The target is arylmalonate decarboxylase from Micromonospora.

Target sequence: MVETALGVIVPPANPTVEPELRRLLPARLRYHVARLPVVDGSLAHRLDRYAELLPETVATLRGLDLRATYVACTGCYYRPRHSDADRAAAERLGSPVVGAASAVRQVLDRLAARTLTLVSPYPDWLTEQAAAFWRATGRTVAEVVTVPGTGAIYDLASTTVGDTVHRVLDTLGTTAPDGHAVLLTGTGAPSLDVLDEVVPRSPVPVLSSNLAGAWQSMQAAGAAHLAAQSPSPALRHLAGVLAGPATTQIAGGPAGRKE

Starting minibinder sequence: MTEEEAKEMLEYVDYLLDAIEEKLDLLKKLTDPDEQKEMIEEITWFLDVALYSITQLLKNAPQYREITEKMDEEYKKLKKEFNEIKEEIAK

Folding the sequences together gives this model.
């Protein structure tokens, strides 16, 4: 019997990735978690240190027959020091690594999403780095909406995230141009309740880092056919959308490589 | 901005400017259009982060004004070089 298994790398204080993956991934997909070490200091310092620590962290998963490994930190990839981290980690593991930002980019490319509303749980400086990252891919960041909170990125309530997403969709209404998507960035913001509600119904695509990460990890593992068995209506809908239209290459080679 | 935060940001700008210079040298040598596109995206991203960081330092860390202004001058030189290289590739 051969079971497909995924690796998952989680920042030490992130409380959201594991509960969301349990709801996103079909029961037949096993996953094994390794946490990045606790790092003292500023958020900026911690994110940059995670790039240095990623190879050692993924190495703790060697010996498991992993088909792909999801690095569940989007904020990490908004730091230029992370620009080569996925390649280095994949070499260490001997199997594909799916960084959260690369996963999001690949889904956005498939959706032909050239214009973003960026929903951010981050402090202003990291939100600005997120916007810079997405603009550099040739996209327009038409609006940035901050999830309200007390400044702690891992203390956000699911209802607060949900209210923010609903307000964004209400503002866009029926007038959003073709190629517009709403991106909720950040693997620590609990969003799956609202995504399961809105993704199947919204005329504007809505994406989160963990939704994209789950889908792209299944793709990298050769397990995309199992998406229909996901407990998540959002993942089932996304999988259906991405399997239906004929694929058009946007540009040779940009997806996933730089993350 | 705390003193520690300002020092971290200065070190980060120094890293970014060095990395941009190295990437510009690499971009000059690339001939594959897909590789050129990826490098242009990466340099654009690094330049935008550097500009934001320099702006924050000038605004919030006046004790470092002299060094930050030198970094701003280097940023402008690298940005100009990048634009020239992009124009050559577009021909």
């Amino acid at each position: 019997m051969v079971e497909t298994a995924l690796g998952v790398i989680v920042p030490p204080a992130n409380p959201t990735v594991e509960p969301e993956l349990r709801r996103l991934l079909p029961a037949r997909l096993r996953y094994h978690v390794a946490r990045l070490p606790v790092v003292d200091g500023s958020l900026a310092h911690r994110l940059d240190r995670y790039a240095e620590l990623l190879p050692e962290t993924v190495a703790t998963l060697r010996g498991l027959d992993l088909r792909a490994t999801y690095v569940a930190c989007t904020g990490c990839y908004y730091r230029p020091r992370h620009s080569d981290a996925d390649r280095a980690a994949a070499e260490r593991l001997g199997s594909p690594v799916v960084g959260a930002a690369s996963a999001v980019r690949q889904v956005l490319d498939r959706l032909a999403a050239r214009t973003l509303t960026l929903v951010s749980p981050y402090p202003d400086w990291l939100t600005e780095q997120a916007a810079a990252f997405w603009r550099a891919t040739g996209r327009t960041v038409a609006e940035v909406v901050t999830v309200p909170g007390t400044g702690a990125i891992y203390d956000l309530a699911s209802t607060t995230v949900g209210d923010t997403v609903h307000r964004v969709l209400d503002t866009l209404g029926t007038t959003a141009p073709d190629g517009h998507a709403v991106l909720l960035t950040g693997t620590g913001a609990p969003s799956l309740d609202v995504l399961d509600e809105v993704v199947p119904r919204s005329p504007v695509p809505v994406l989160s880092s963990n939704l994209a990460g789950a889908w792209q990890s299944m793709q990298a593992a050769g397990a995309a056919h199992l998406a229909a068995q996901s407990p998540s209506p959002a993942l089932r809908h996304l999988a259906g959308v991405l399997a239906g239209p004929a694929t058009t290459q946007i540009a040779g080679g940009p997806a996933g490589r730089k993350e | 901005m705390t003193e520690e935060e300002a020092k971290e940001m200065l070190e980060y700008v120094d890293y970014l400017l060095d990395a941009i210079e190295e990437k510009l040298d690499l971009l000059k040598k690339l001939t594959d259009p897909d590789e050129q596109k990826e490098m242009i995206e990466e340099i654009t991203w690094f330049l935008d982060v550097a500009l934001y960081s320099i702006t924050q330092l000038l605004k919030n860390a006046p004790q470092y004004r002299e060094i930050t202004e030198k970094m701003d001058e280097e940023y402008k030189k690298l940005k100009k070089e990048f634009n020239e290289i992009k124009e050559e590739i577009a021909k």

All structures and binding effects described here are model predictions, so experiments could tell a different story.

## Variant 1: Asp34→Glu

What does Asp34→Glu, in the binder's second helix, do to the starting design?

Prediction: The calculation is essentially indifferent to it. Neither aspartate nor the slightly longer glutamate keeps a steady contact with the target, and the negative charge is preserved. The starting design remains the template, meaning the best design so far, on which the next variant is built.

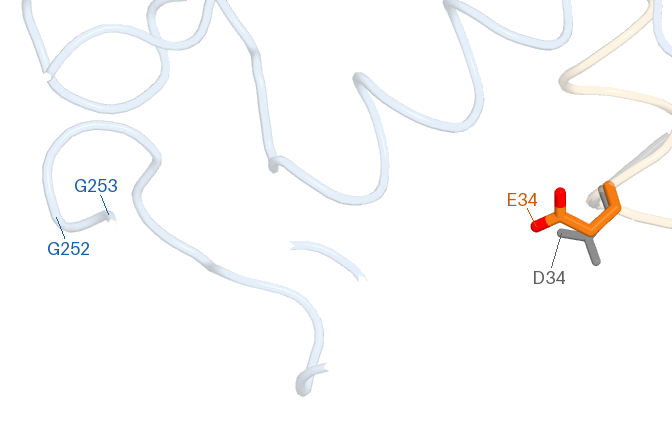
Binder mutation Asp34→Glu with target Gly252 and Gly253; in close-ups the old side chain is gray, the new one orange and target residues blue. These views use one predicted model apiece and draw its polar contacts as dashes; the description keeps to bonds found in a majority of the models.

## Variant 2: Glu41→Pro

How does the binder respond to Glu41→Pro, further along the same helix?

Prediction: This mutation is predicted to weaken binding. Glu41 forms a salt bridge with target Arg105 and rests against target Ala136, whereas proline has no charge and only grazes Ala136. The missing salt bridge is a likely cause, and proline may also strain the helix, since it cannot donate a backbone hydrogen bond. The template keeps Glu41.

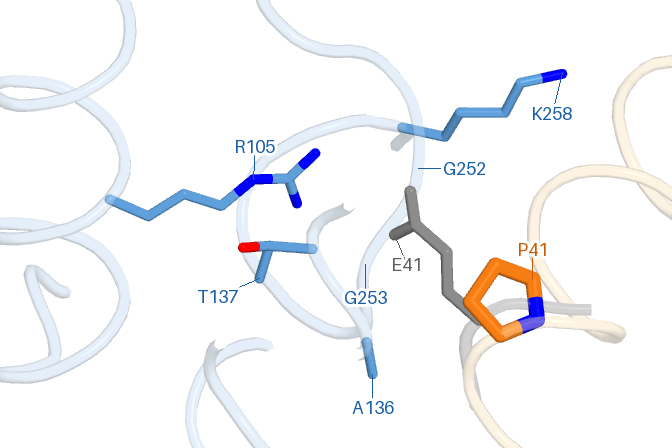
Binder Glu41→Pro, shown with target residues including Arg105, Ala136 and Thr137.

## Variant 3: Glu38→Asn and Trp45→Asp

What follows when Glu38→Asn and Trp45→Asp are made together in the second helix?

Prediction: The pair is strongly disfavored by the calculation. In the template, Glu38 touches target Arg257, and Trp45 lies against a patch formed by target Tyr77, Tyr78, Arg79, Pro80, Ala132 and Phe133. The variant cannot be placed on the target with confidence, so there are no new contacts to compare. Putting a small, charged residue into a largely nonpolar patch is the more plausible culprit, but this variant does not separate the mutations. Both are discarded.

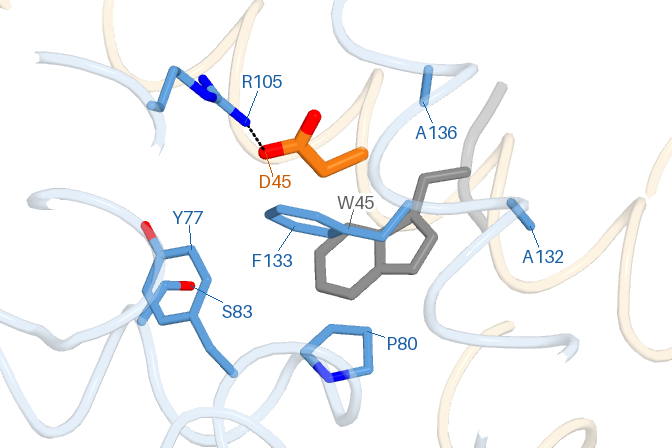
Binder Trp45→Asp, with target residues including Tyr77, Pro80, Ala132 and Phe133.

## Variant 4: Lys37→Arg

Does the second-helix mutation Lys37→Arg make a difference?

Prediction: Computed binding stays about the same. Lys37 sits near target Arg105, a potentially repulsive pairing of positive charges. Arginine keeps the charge but has no lasting contact with the target. Since losing the close approach brings no clear gain, it probably costs little, and Lys37 stays.

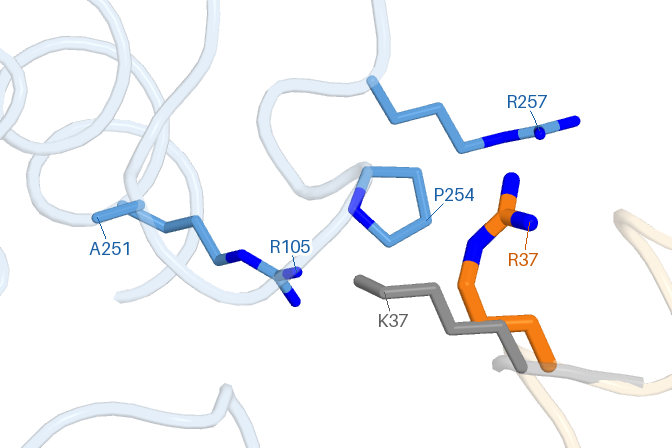
Binder Lys37→Arg, with target Arg105, Ala251, Pro254 and Arg257.

## Variant 5: Tyr15→Trp

What is the effect of Tyr15→Trp in the first helix?

Prediction: Tryptophan is predicted to strengthen binding. Tyr15 lies against target Arg81, while Trp15 keeps that contact and also reaches target Pro80. Aromatic faces pair well with both proline rings and arginine side chains, so the broader indole ring may cover this part of the target more fully. The Trp15 variant becomes the template.

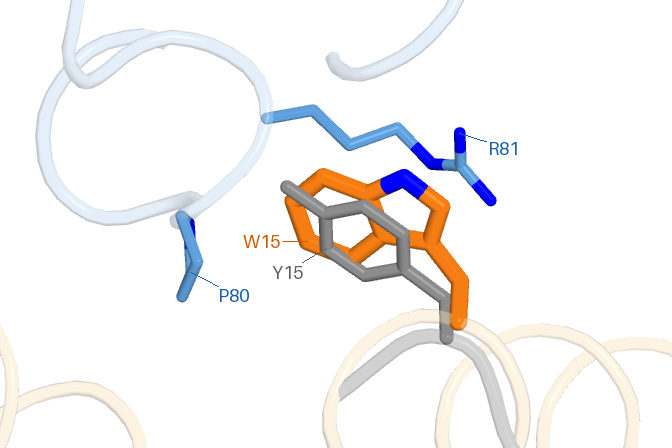
Binder Tyr15→Trp beside target Pro80 and Arg81.

## Variant 6: Trp45→Phe

How does Trp45→Phe fare on the new template?

Prediction: The calculation favors it. Phenylalanine retains tryptophan's contacts with target Tyr78, Pro80, Ala132 and Phe133, but gives up those with Tyr77 and Arg79. Nearby, binder Glu41 now also touches target Thr137. A compact, wholly nonpolar ring may fit the patch better and let the helix settle against the target, even though it reaches less widely. Phe45 is carried forward alongside Trp15.

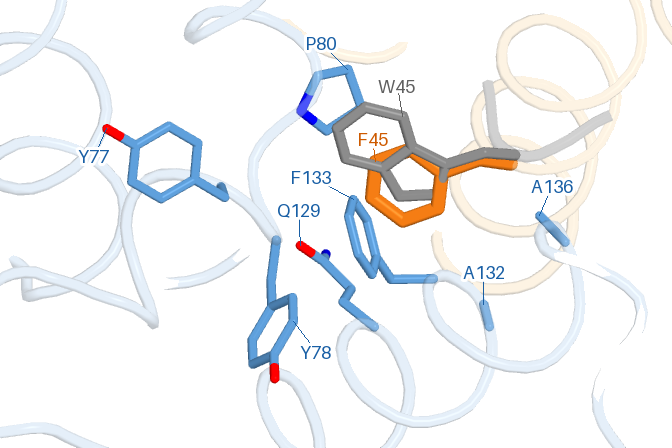
Binder Trp45→Phe, with target residues including Tyr77, Tyr78, Pro80, Ala132 and Phe133.

## Variant 7: Asp34→Pro and Phe46→Trp

What comes of combining Asp34→Pro with Phe46→Trp, both in the second helix?

Prediction: Together they are neither favored nor disfavored. Position 34 stays free of steady target contacts. Phe46 rests on target Pro80 and Ser83, whereas Trp46 meets Tyr78, Arg79, Pro80 and Phe133. The binder also sits differently on the target, so these contacts belong to another arrangement and cannot be read as simple additions to the old one. The template is unchanged.

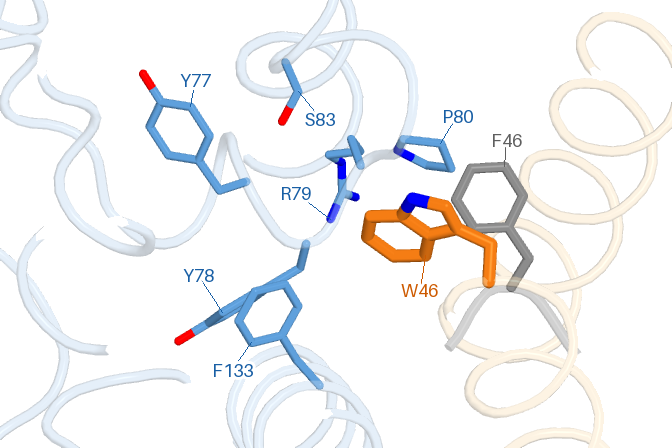
Binder Phe46→Trp, with target residues including Tyr78, Arg79, Pro80, Ser83 and Phe133.

## Variant 8: Phe45→Tyr

What happens when Phe45→Tyr adds a hydroxyl group to the ring?

Prediction: Binding is predicted to weaken sharply. Tyrosine touches the same target residues as phenylalanine, namely Tyr78, Pro80, Ala132 and Phe133, and adds a hydrogen bond to the backbone of Tyr78. The contacts alone do not explain the loss. One possibility is that a hydroxyl at the ring's tip crowds the site, or costs more to remove from water than its hydrogen bond repays. Phe45 is retained.

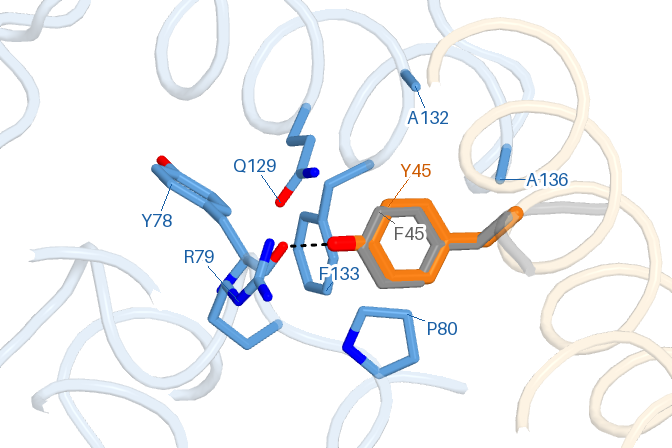
Binder Phe45→Tyr, with target residues including Tyr78, Pro80, Ala132 and Phe133.

## Variant 9: Tyr12→Glu and Glu38→Asp

How does Tyr12→Glu in the first helix perform together with Glu38→Asp in the second?

Prediction: The combination is favored by the calculation. Tyr12 lies along target Arg79, Pro80 and Arg81, and glutamate trades that packing for a salt bridge with Arg79. Position 38 has no steady target contact in either this template or the variant. The new charge pair is therefore the likelier source of the gain, although the mutations arrive together. Glu12 and Asp38 both enter the template.

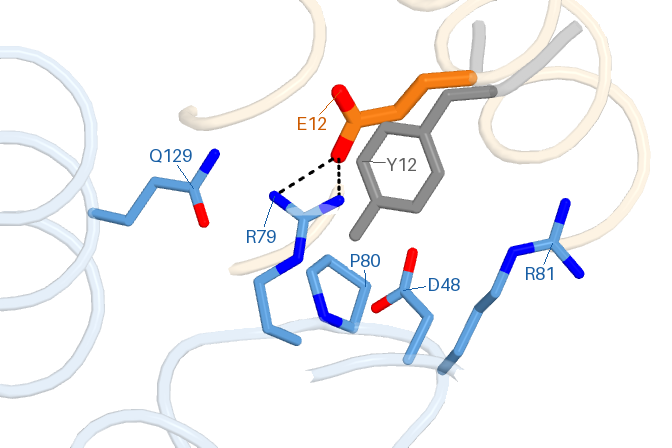
Binder Tyr12→Glu, with target Asp48, Arg79, Pro80, Arg81 and Gln129.

## Variant 10: Asp34→Lys and Glu41→Leu

What do Asp34→Lys and Glu41→Leu do as a pair?

Prediction: They are predicted to weaken binding. Lys34, like Asp34, stays clear of steady contact with the target. Leu41 preserves the packing against target Ala136 and Thr137 but cannot form the salt bridge with Arg105. Binder Lys37 also ceases to sit near Arg105, evidently without making up the loss.

Proline and leucine at position 41 both remove the salt bridge and both appear in disfavored variants, which suggests that the negative charge matters. A contribution from the charge reversal at position 34 cannot be excluded. Neither mutation is kept.

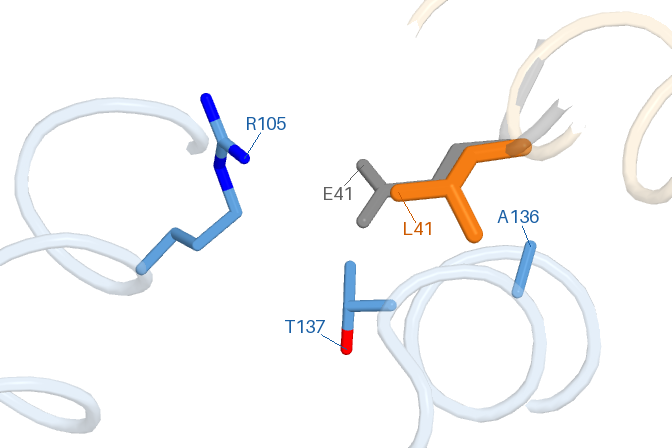
Binder Glu41→Leu, with target Arg105, Ala136 and Thr137.

## Variant 11: Asp34→Glu

How does Asp34→Glu behave now that the template has changed?

Prediction: It again leaves computed binding about where it was. Neither side chain engages the target consistently. Binder Phe46 loses touch with target Ser83 in this model, with no evident penalty, which hints that this contact is dispensable. Asp34 remains in the template.

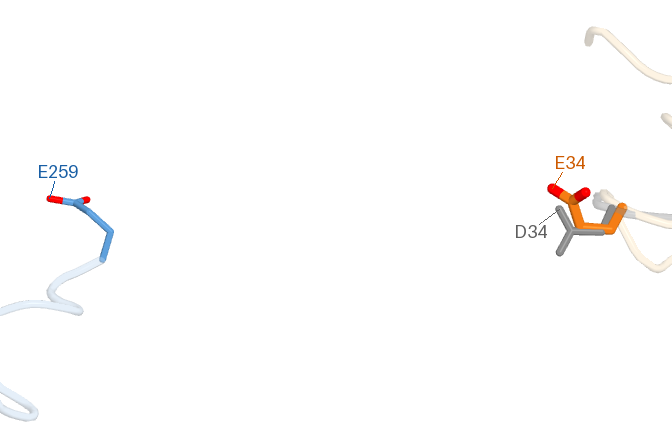
Binder Asp34→Glu, shown with target Glu259.

## Variant 12: Asp38→Glu

What if Asp38→Glu restores the starting residue at this position?

Prediction: The calculation shows no real preference. Neither acidic residue holds a steady contact with the target. Because this variant undoes the position 38 mutation while keeping Glu12, it points to Tyr12→Glu as the source of the gain in variant 9. The template continues with Asp38.

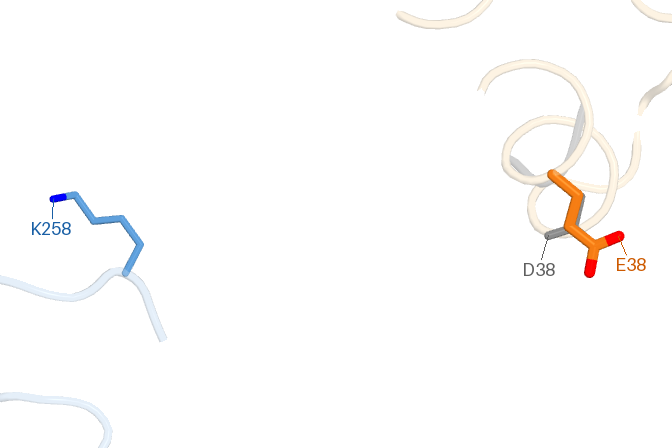
Binder Asp38→Glu, shown with target Lys258.

## Variant 13: Glu8→Leu and Phe46→Met

What results from Glu8→Leu in the first helix along with Phe46→Met in the second?

Prediction: The net effect on modelled binding is negligible. Glu8 forms a hydrogen bond with target Ser42, which leucine merely brushes. Met46 makes only glancing contact with target Pro80, where Phe46 rests against both Pro80 and Ser83.

Other contacts shift too. Binder Phe45 reaches target Arg79, and binder Asp48 forms a salt bridge with target Arg135. On the other hand, binder Glu12 comes near the target's own, like-charged Asp48, binder Glu41 leaves target Thr137, and binder Glu42 loses its hydrogen bond to target Ser83. Gains and losses may be cancelling, so neither mutation can be judged alone, and neither is adopted.

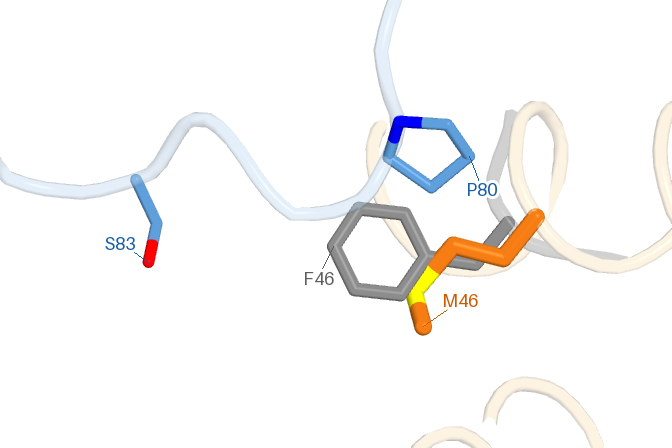
Binder Phe46→Met, with target Pro80 and Ser83.

## Variant 14: Trp15→Tyr

What does the reversion Trp15→Tyr do in the present template?

Prediction: It is expected to bind about as well as the template. Tyrosine keeps the contact with target Arg81 but no longer reaches Pro80. Meanwhile, binder Glu12 gains a hydrogen bond to target Gln129, and binder Phe46 moves off target Ser83.

The advantage of tryptophan in variant 5 thus seems to depend on the surrounding sequence. The new hydrogen bond, unavailable before Glu12 was introduced, may compensate for the smaller ring. Trp15 stays.

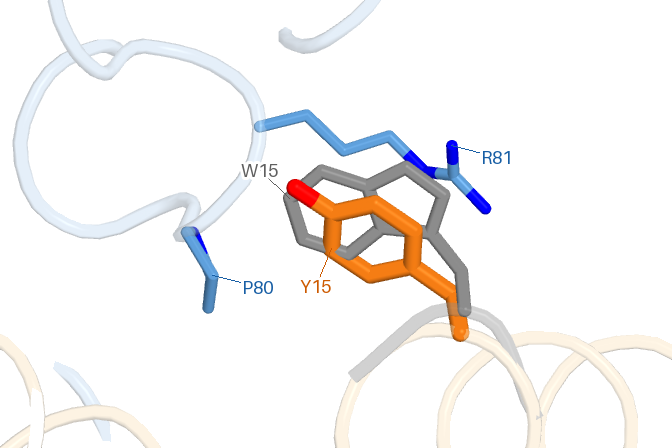
Binder Trp15→Tyr beside target Pro80 and Arg81.

## Variant 15: Phe46→Val

How does the binder take Phe46→Val?

Prediction: No clear change in binding is predicted. Valine still rests on target Pro80 but does not extend to Ser83, and binder Glu41 loses its contact with target Thr137. Taken with the tryptophan and methionine variants, this suggests that position 46 accepts hydrophobic side chains of quite different sizes. The template keeps Phe46.

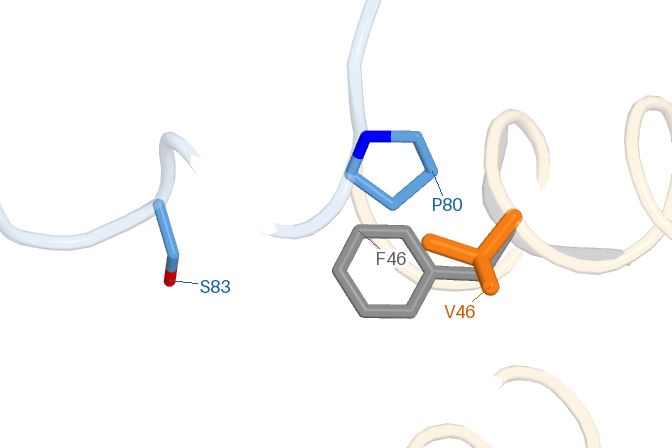
Binder Phe46→Val, with target Pro80 and Ser83.

## The final design

The best design overall is variant 9, which carries Tyr12→Glu, Tyr15→Trp, Glu38→Asp and Trp45→Phe. It is strongly favored over the starting design by the calculation, and its interface is modelled with confidence.

Final sequence: MTEEEAKEMLEEVDWLLDAIEEKLDLLKKLTDPDEQKDMIEEITFFLDVALYSITQLLKNAPQYREITEKMDEEYKKLKKEFNEIKEEIAK

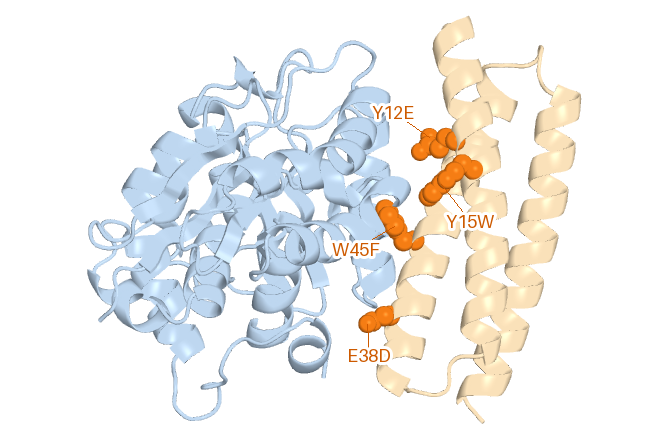
The whole final complex, with the target in pale blue, the binder in pale orange and the side chains that differ from the start as orange spheres.

## What this target wants from a binder

The predictions favor a nonpolar center with acidic residues beside it. Binder position 45 is especially selective, with phenylalanine preferred against target Tyr78, Pro80, Ala132 and Phe133. Glutamates at binder positions 12 and 41 are favored, pairing with target Arg79 and Arg105 respectively. Position 15 suits an aromatic ring against target Arg81, with tryptophan preferred before Glu12 is introduced and tyrosine comparable afterward. Position 46, next to target Pro80, tolerates a range of hydrophobic residues, while positions 34, 37 and 38 show no preference among the conservative mutations tried.

The rest of the modelled interface is not tested by any single mutation. Binder Leu16 and Val49 meet target Pro80, with Val49 also touching Gln129. Binder Thr44 rests on target Ala136, and binder Tyr52 on target Trp125 and Glu128. Binder Glu8 and Glu42 form hydrogen bonds with target Ser42 and Ser83 respectively.

The predictions argue against tyrosine, and probably aspartate, at position 45, and against proline, and probably other uncharged residues, at position 41. They also give no reason to pursue extra contacts for their own sake: at position 45, phenylalanine is favored over both the wider-reaching tryptophan and the hydrogen-bonding tyrosine.